The target was a pyridoxamine 5'-phosphate oxidase family protein from Myxococcota.

Target sequence: MTDAERSRAIVTRARAATLSTVARDPAGYPYGSLVAVASDAAGRPLLLLSRLAEHTQNLAERSDASLLFAEELVAGAPLLSGGRVTLLGPCRLVPERERAGARATFLAAHADATYVDFPDFAFYRLEPIAARFVGGFGRMSWVSADEYLA

Starting nanobody, numbered sequentially along the chain: QVQLVESGGGLVQAGGSLRLSCAASGRTFKGYIFGWFRQAPGKEREIVGAISWSSGSTYYADSVRGRVTISRDYAQNTVYLQMNSLKPEDTAVYYCAALSEDFVPGYRYPSGYDYWGQGTQVTVSS

The two are predicted to dock like this:
């Protein structure tokens, strides 16, 4: 597998990730939060976020974001030996015309999301501009958006 | 020690108005969602609405939409529930609750909340 293919596999298997947004208060600090995630057919992460959440308000002011995905470690493995991917890019509202598809994709990964149609929740998508792959055993690279999405 | 203390309940005639207060203490509430819940006799506790402490964004249940407003006062560490056009069906014990935002989307459900007030009775006579 190429690093891009491995990155795509890590992201598309994930059901949760760490979302980093730019805090509004204190301004400019990275703000980490745990989010449920699904992937569209191109491997772009899909999120379902409430307007009440801090990270959603952060994204409304500044769409620059990252998502960190980590493979589960087997018992006893060194803590930093697992494969992981950071996707960087703007995270924005899914256009209304794409909402039905995003909904179907998210529910396929999260059938128990009873809140999917709550009026304060909306779908967000991170558009990758770069990926940082770390595969363990010294294997690491920057993966371009074109390579990741191919 | 976090404390939430509701006040402002009482007896009111149908069509009237009432403002409930939830005085919060014991920590900084940045990153918290405050929920107002009610429990009518023989019914399960249900959400009335919620507010993000930091942003002021709100949610209101359909059963009360257009009749209630939730607001907050930073200086007094207080959340308010303004209820208008009250109906006998609004008769219930009203509770204030607080949830760290880490439990979104759980703000709609009582089980998602870490802290609860003791409740205040609202009785709406016909």
């Amino acid at each position: 597998m190429t690093d891009a293919e491995r990155s795509r596999a890590i992201v598309t298997r994930a059901r949760a990730a760490t979302l980093s947004t730019v805090a509004r208060d204190p301004a400019g600090y990275p703000y980490g939060s745990l989010v449920a995630v699904a992937s569209d057919a191109a491997g772009r992460p899909l999120l379902l976020l409430s307007r009440l959440a801090e990270h959603t308000q952060n994204l409304a002011e500044r769409s620059d974001a990252s998502l960190l995905f980590a493979e589960e470690l087997v018992a006893g493995a060194p803590l930093l030996s697992g494969g992981r991917v950071t996707l960087l890019g703007p995270c924005r509202l899914v256009p209304e015309r794409e909402r039905a598809g995003a909904r179907a994709t998210f529910l396929a990964a999260h059938a128990d999301a009873t809140y999917v149609d709550f009026p304060d929740f909306a779908f967000y998508r991170l558009e990758p501009i770069a990926a940082r792959f770390v595969g363990g055993f010294g294997r690491m690279s920057w993966v371009s958006a074109d390579e990741y999405l191919a | 020690q976090v404390q939430l203390v509701e006040s402002g309940g009482g007896l009111v005639q149908a069509g009237g108005s009432l403002r409930l207060s939830c005085a919060a203490s014991g920590r900084t509430f940045k990153g918290y969602i405050f929920g107002w819940f009610r429990q009518a006799p023989g019914k399960e506790r249900e959400i009335v609405g919620a507010i993000s402490w930091s942003s002021g964004s709100t949610y209101y249940a359909d059963s009360v939409r257009g009749r209630v407003t939730i607001s907050r006062d930073y200086a007094q560490n207080t959340v308010y529930l303004q209820m208008n056009s009250l109906k006998p069906e609004d008769t219930a014990v009203y509770y204030c609750a607080a949830l760290s935002e880490d439990f979104v989307p759980g703000y709609r459900y009582p089980s998602g909340y870490d802290y609860w007030g003791q409740g205040t009775q609202v009785t709406v006579s016909s």

All structures and outcomes described here were predicted by computation, and none was measured in an experiment.

## Mutant 1: S52V

S52V replaced a small polar side chain in the binder's CDR2 with a branched hydrophobic one. The starting design, the first incumbent, could not be placed reliably on the target, so Ser52 had no known partners. The mutant was a poorer predicted binder and was dropped. Its placement was also uncertain, leaving no contacts to explain the decline.

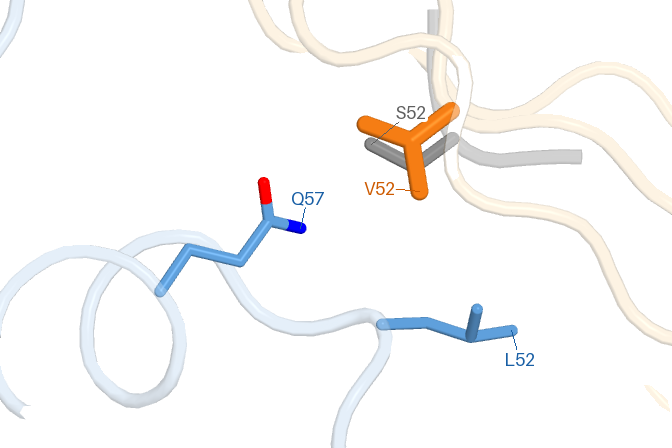
S52V near target Leu52 and Gln57, with the old side chain in gray, the new one in orange and target residues in blue. In every panel, a dashed line is a polar contact in that particular model; the text follows the consensus of the predictions, so the two can differ.

## Mutant 2: K30N and S52Y

K30N removed a positive charge from CDR1, while S52Y put an aromatic ring in CDR2. Neither original residue had contacts that could be trusted. This mutant was expected to be a weaker binder than the incumbent and was set aside. It too lacked a dependable binding mode, and the effects of the two edits could not be separated.

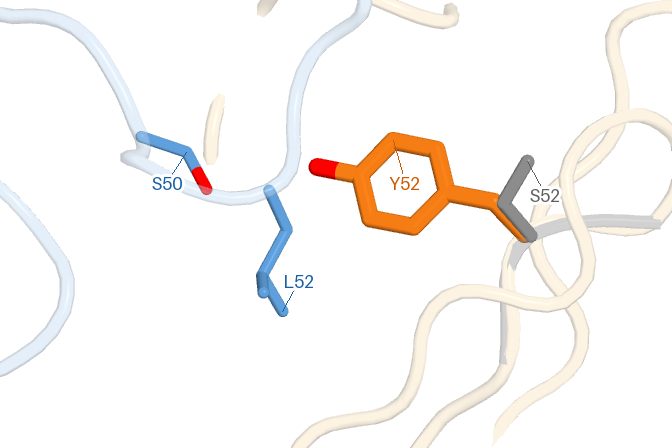
S52Y near target Ser50 and Leu52, with the old binder laid onto the new pose.

## Mutant 3: P105E

P105E exchanged a CDR3 proline, whose partners were likewise unknown, for glutamate. The result was a far better predicted binder and became the incumbent.

The nanobody now had a defined position, with Glu105 lying against the target's Tyr115 and Phe121. Proline restricts the backbone, so removing it may have let CDR3 take a shape that suited the target. The methylene groups of glutamate also offered a surface for the aromatic rings.

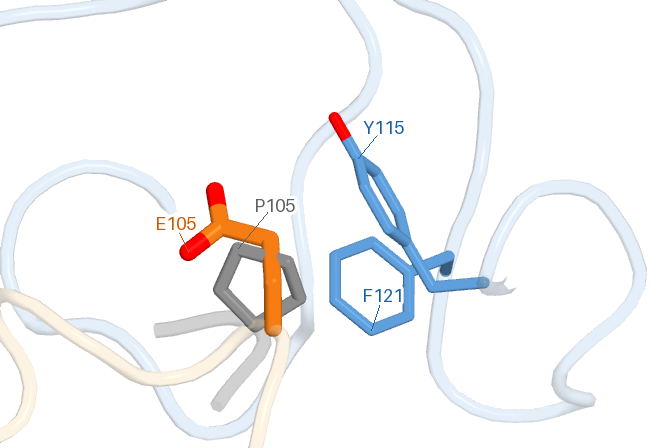
P105E with target Tyr115 and Phe121.

## Mutant 4: S54R

S54R lengthened a CDR2 residue that had only grazed the target's Glu54. The mutant was expected to be a weaker binder, and serine stayed.

Arg54 packed against target Glu54, formed a salt bridge with it and hydrogen-bonded to the backbone of target Asp25. However, the binder's Lys30 lost both its salt bridge and its backbone hydrogen bond to Asp25. The arginine probably competed with the lysine, so the new contacts came at the price of existing ones.

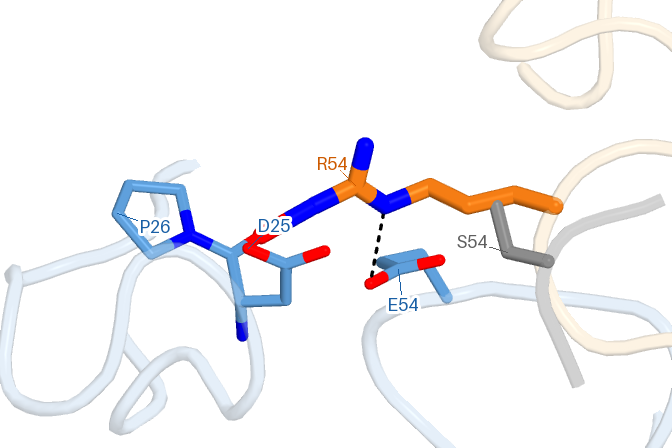
S54R with target Asp25, Pro26 and Glu54.

## Mutant 5: E101Q

E101Q neutralized a CDR3 glutamate. Glu101 had hydrogen-bonded to the target's Tyr31 and the backbone of its Glu54, and packed on Ala53 and Glu54, despite the nearby like charge. The change gave a far poorer predicted binder and was not kept.

The mutant could no longer be positioned reliably. A carboxylate accepts hydrogen bonds more strongly than an amide does, and that ability plausibly mattered more here than repulsion from target Glu54.

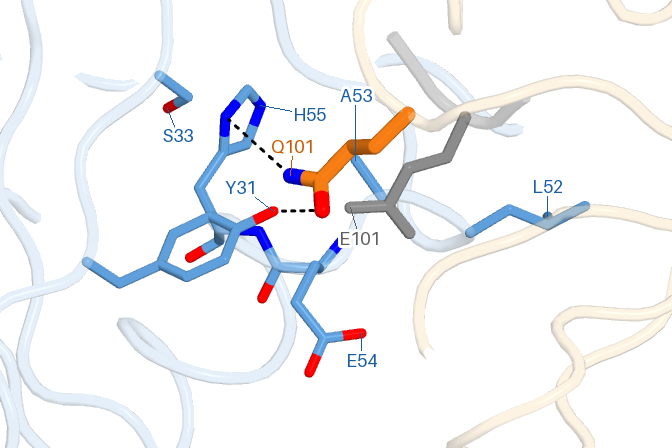
E101Q with target Tyr31, Leu52, Ala53, Glu54 and His55.

## Mutant 6: Y107I

Y107I replaced a CDR3 tyrosine that rested on the target's Leu52 and Asp120 and hydrogen-bonded to the latter. Predicted binding was about the same, so the incumbent stood.

Ile107 only brushed those two residues. Elsewhere, the binder's Tyr59 moved its contact from target Pro119 to Asp120, and its Val104 gained packing on target Phe121. These adjustments may have compensated, and the tyrosine's hydrogen bond appeared dispensable.

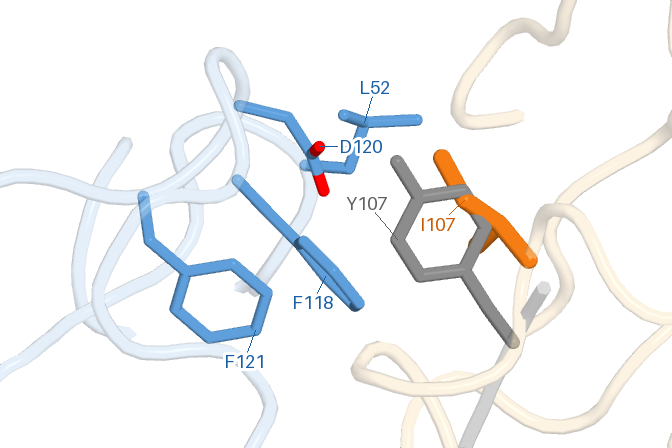
Y107I with target Leu52, Phe118, Asp120 and Phe121.

## Mutant 7: E105Q

E105Q removed the charge from the CDR3 glutamate that lay against the target's Tyr115 and Phe121. The mutant was a comparable predicted binder, and Glu105 was retained.

Gln105 kept the contact with Tyr115, though not with Phe121. The earlier gain at this position therefore probably came from losing proline or adding a longer side chain, with little owed to negative charge.

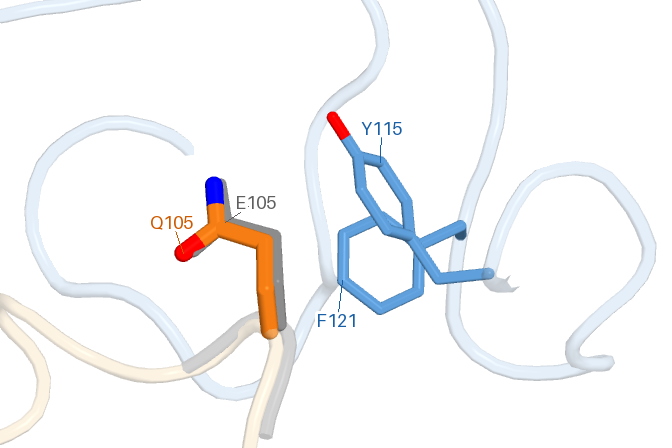
E105Q with target Tyr115 and Phe121.

## Mutant 8: S57Q and E101D

S57Q lengthened a CDR2 serine that packed on the target's Arg51 and hydrogen-bonded to that residue's backbone and to target Gln57. E101D shortened the CDR3 glutamate that contacted target Tyr31, Ala53 and Glu54. Together they produced a better predicted binder, and both were carried forward.

The binder's Gln57 packed on target Arg51 and Gln57 without the serine's hydrogen bonds. Asp101 lost the bond to Tyr31 but kept the Ala53 contact and the bond to the Glu54 backbone, still close to that residue's like charge. The binder's Ser54 also gained a hydrogen bond to target Glu54, and its Val104 packed on target Phe121. The loops may have settled more closely while preserving the carboxylate at 101, although neither edit could be credited alone.

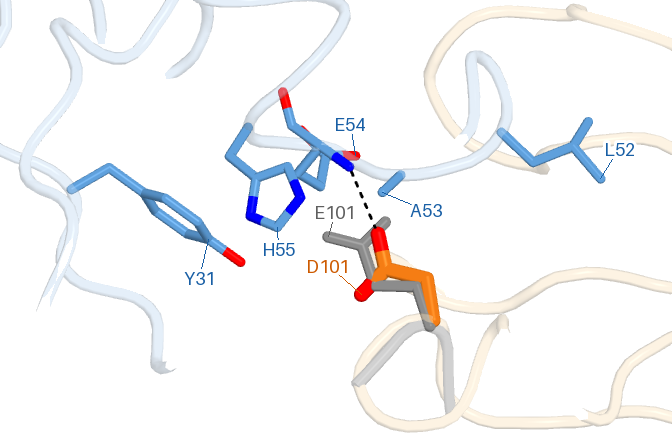
E101D with target Tyr31, Leu52, Ala53, Glu54 and His55.

## Mutant 9: Y59F

Y59F took the hydroxyl off a CDR2 tyrosine in faint contact with the target's Arg51, Pro119 and Asp120. This mutant was expected to bind about as well as the incumbent and did not replace it.

Phe59 packed on target Pro119, while the binder's Tyr109 lost its contact with target Phe118. The hydroxyl seemed to contribute little.

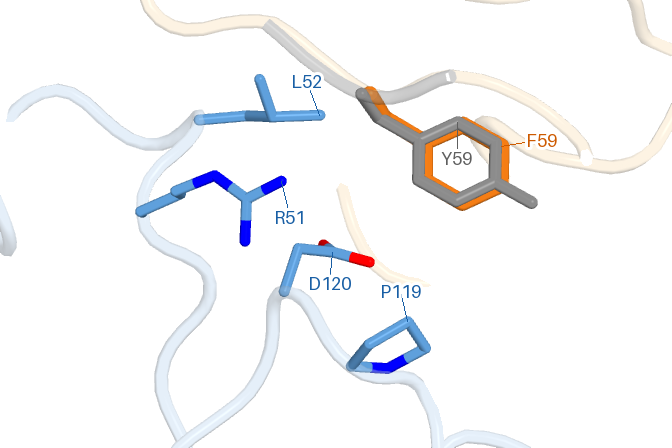
Y59F with target Arg51, Leu52, Pro119 and Asp120.

## Mutant 10: S100A

S100A removed the hydroxyl from a CDR3 serine with no consistent target contact. The mutant was expected to be a much weaker binder and was discarded.

Ala100 had no steady partner either, yet three contacts disappeared: binder Ser52 with target Leu52, binder Glu105 with target Phe121, and binder Tyr107 with target Asp120. This suggested an indirect effect on loop shape, at least in this particular sequence.

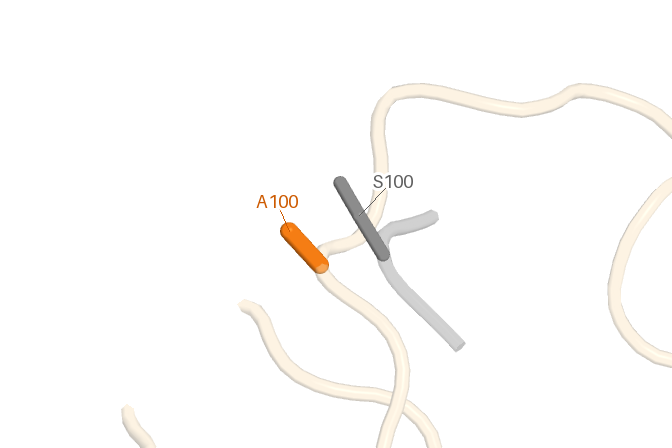
S100A, with no target residue close enough to be drawn.

## Mutant 11: L99I

L99I moved the branch point of a CDR3 side chain that also made no lasting contact with the target. A far poorer predicted binder resulted, so leucine remained.

Ile99 likewise stayed off the target, but the binder's Ser54 lost its hydrogen bond to target Glu54. Binder Asp101 and Glu105 also lost their packing on target Ala53 and Phe121, respectively. Branching next to the backbone may have disturbed the base of CDR3 and shifted the residues it supported.

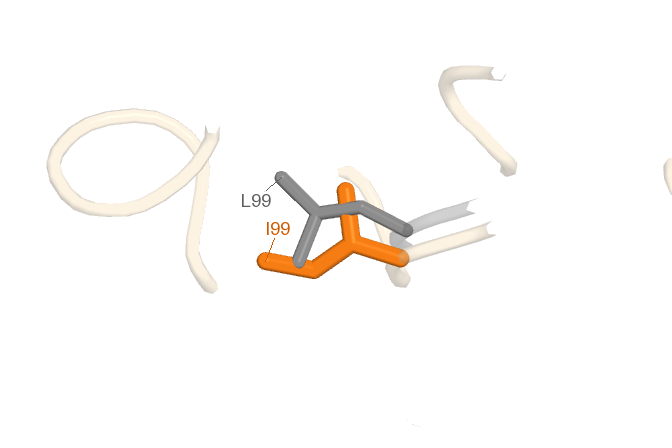
L99I, with no target residue near enough to appear.

## Mutant 12: S54N and Y107R

S54N altered the CDR2 serine that hydrogen-bonded to the target's Glu54. Y107R replaced the CDR3 tyrosine that packed on target Leu52 and Asp120 and hydrogen-bonded to Asp120. The double mutant was expected to be a much weaker binder, and neither edit was kept.

Asn54 preserved the hydrogen bond, and Arg107 packed on target Phe118 and formed a salt bridge with Asp120. However, the binder's Val104 moved from target Phe121 to Leu52, its Asp101 lost packing on target Ala53, and the two Gln57 residues parted. The salt bridge apparently did not repay this rearrangement, though either edit could have caused it.

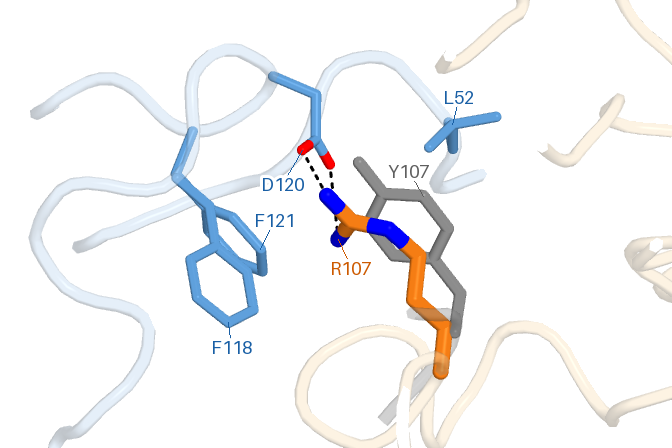
Y107R with target Leu52, Phe118, Asp120 and Phe121.

## Mutant 13: V104F

V104F enlarged the CDR3 valine that sat against the target's Ser50 and Phe121. The mutant was a far poorer predicted binder and was rejected. No dependable binding mode remained, probably because the ring was too bulky for the space valine had filled.

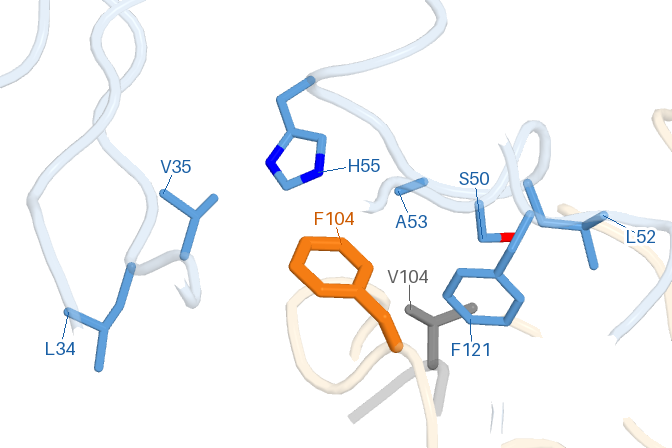
V104F with target Ser50, Leu52, Ala53 and Phe121 among the surrounding residues.

## Mutant 14: Y109D

Y109D exchanged a CDR3 tyrosine that packed on the target's Phe118 for a small acidic residue. This mutant was expected to be a stronger binder and took over as the incumbent.

Asp109 made no consistent contact with the target, so the contacts did not explain the gain. An effect on the loop's own conformation was one possibility.

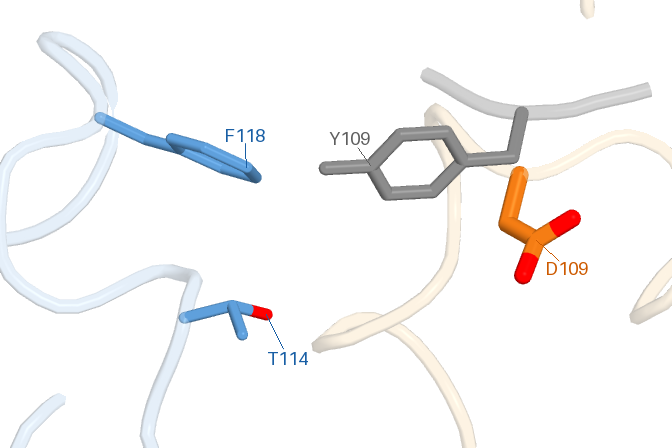
Y109D with target Thr114 and Phe118.

## Mutant 15: S55G

S55G removed the side chain of a CDR2 serine that lay against the target's Gln57. The mutant was an equally good predicted binder, more or less, and the incumbent was kept.

Gly55 only skimmed target Arg24 and Gln57. The binder's Ser54 lost its bond to target Glu54, but its backbone and the binder's Ser52 both gained hydrogen bonds to target Gln57. Binder Gln57 also packed on target Leu52. CDR2 seemed able to trade one set of contacts for another of similar value.

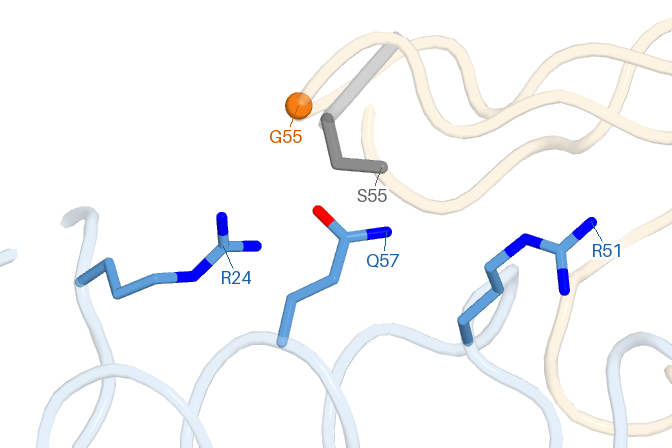
S55G with target Arg24, Arg51 and Gln57.

## Mutant 16: V104T

V104T kept the shape of the valine beside the target's Ser50 and Phe121 but swapped one methyl for a hydroxyl. It gave a far poorer predicted binder, so valine stayed.

Thr104 packed on target Ala53 instead, and the binder's Tyr59 gained packing on target Leu52. Taken with the phenylalanine result, this suggested that the site needed a side chain that was both small and nonpolar.

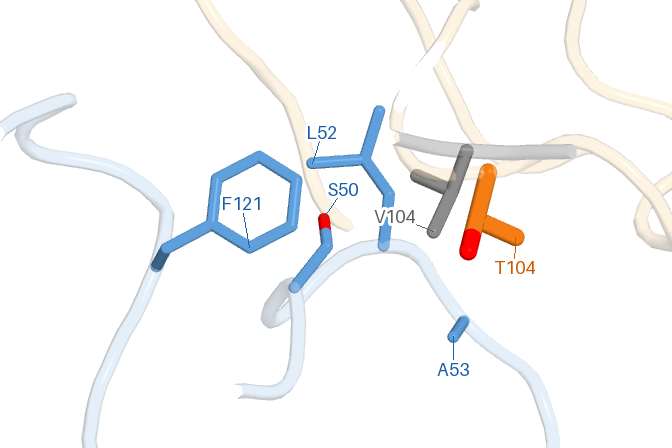
V104T with target Ser50, Leu52, Ala53 and Phe121.

## Mutant 17: Y59F and S100A

Y59F and S100A were now combined. The binder's Tyr59 had lightly touched target Arg51, Leu52, Pro119 and Asp120, while its Ser100 had no steady partner. Predicted binding was essentially unchanged, and the incumbent held.

Phe59 again packed on target Pro119, and Ala100 again made no lasting contact. The large penalty seen with S100A alone was absent. Either Phe59 or the newly acquired Asp109 may have offset it, but the contacts did not show how.

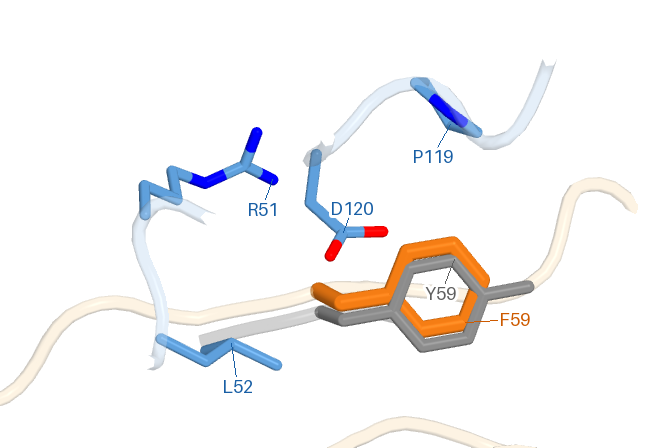
Y59F with target Arg51, Leu52, Pro119 and Asp120.

## What the predictions favored

The best design overall was mutant 14, carrying S57Q, E101D, P105E and Y109D. It was a far better predicted binder than the starting nanobody and had a confidently modelled interface.

Final sequence: QVQLVESGGGLVQAGGSLRLSCAASGRTFKGYIFGWFRQAPGKEREIVGAISWSSGQTYYADSVRGRVTISRDYAQNTVYLQMNSLKPEDTAVYYCAALSDDFVEGYRDPSGYDYWGQGTQVTVSS

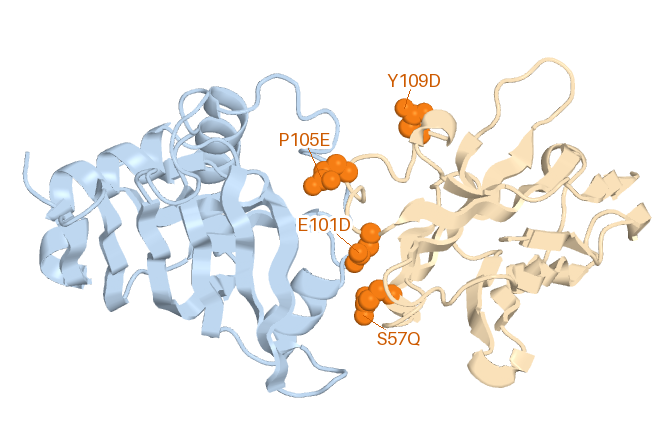
The whole final complex, with the target in pale blue, the binder in pale orange and the side chains that differ from the start as orange spheres.

CDR3 carried much of the interface. The predictions favored a carboxylate at binder position 101, bonded to the target's Glu54 backbone, and a small hydrophobic valine at 104, against target Ser50 and Phe121. At 105, glutamate or glutamine beside target Tyr115 was preferred to proline. Binder Tyr107 covered target Leu52 and Asp120, although isoleucine was tolerated, and binder Arg108 packed on target Phe118 and formed a salt bridge with Asp120. Aspartate was favored over tyrosine at 109 without a steady contact of its own.

In the other loops, binder Lys30 paired with target Asp25, and binder Ile33 and Ser52 packed on target Leu52. Binder Ser54 bonded to target Glu54, while binder Gln57 and the Thr58 backbone engaged target Arg51. Of these, only Ser54 was varied alone in a well-defined complex, where it was preferred to arginine. Positions 55 and 59 tolerated conservative changes.

The predictions argued against bulk or polarity at binder position 104, an amide at 101 and isoleucine at 99, and for caution at 100, where the effect depended on the surrounding sequence. They also gave no support to adding arginines for the target's acidic residues: both mutants that gained such a salt bridge lost other contacts and were poorer predicted binders.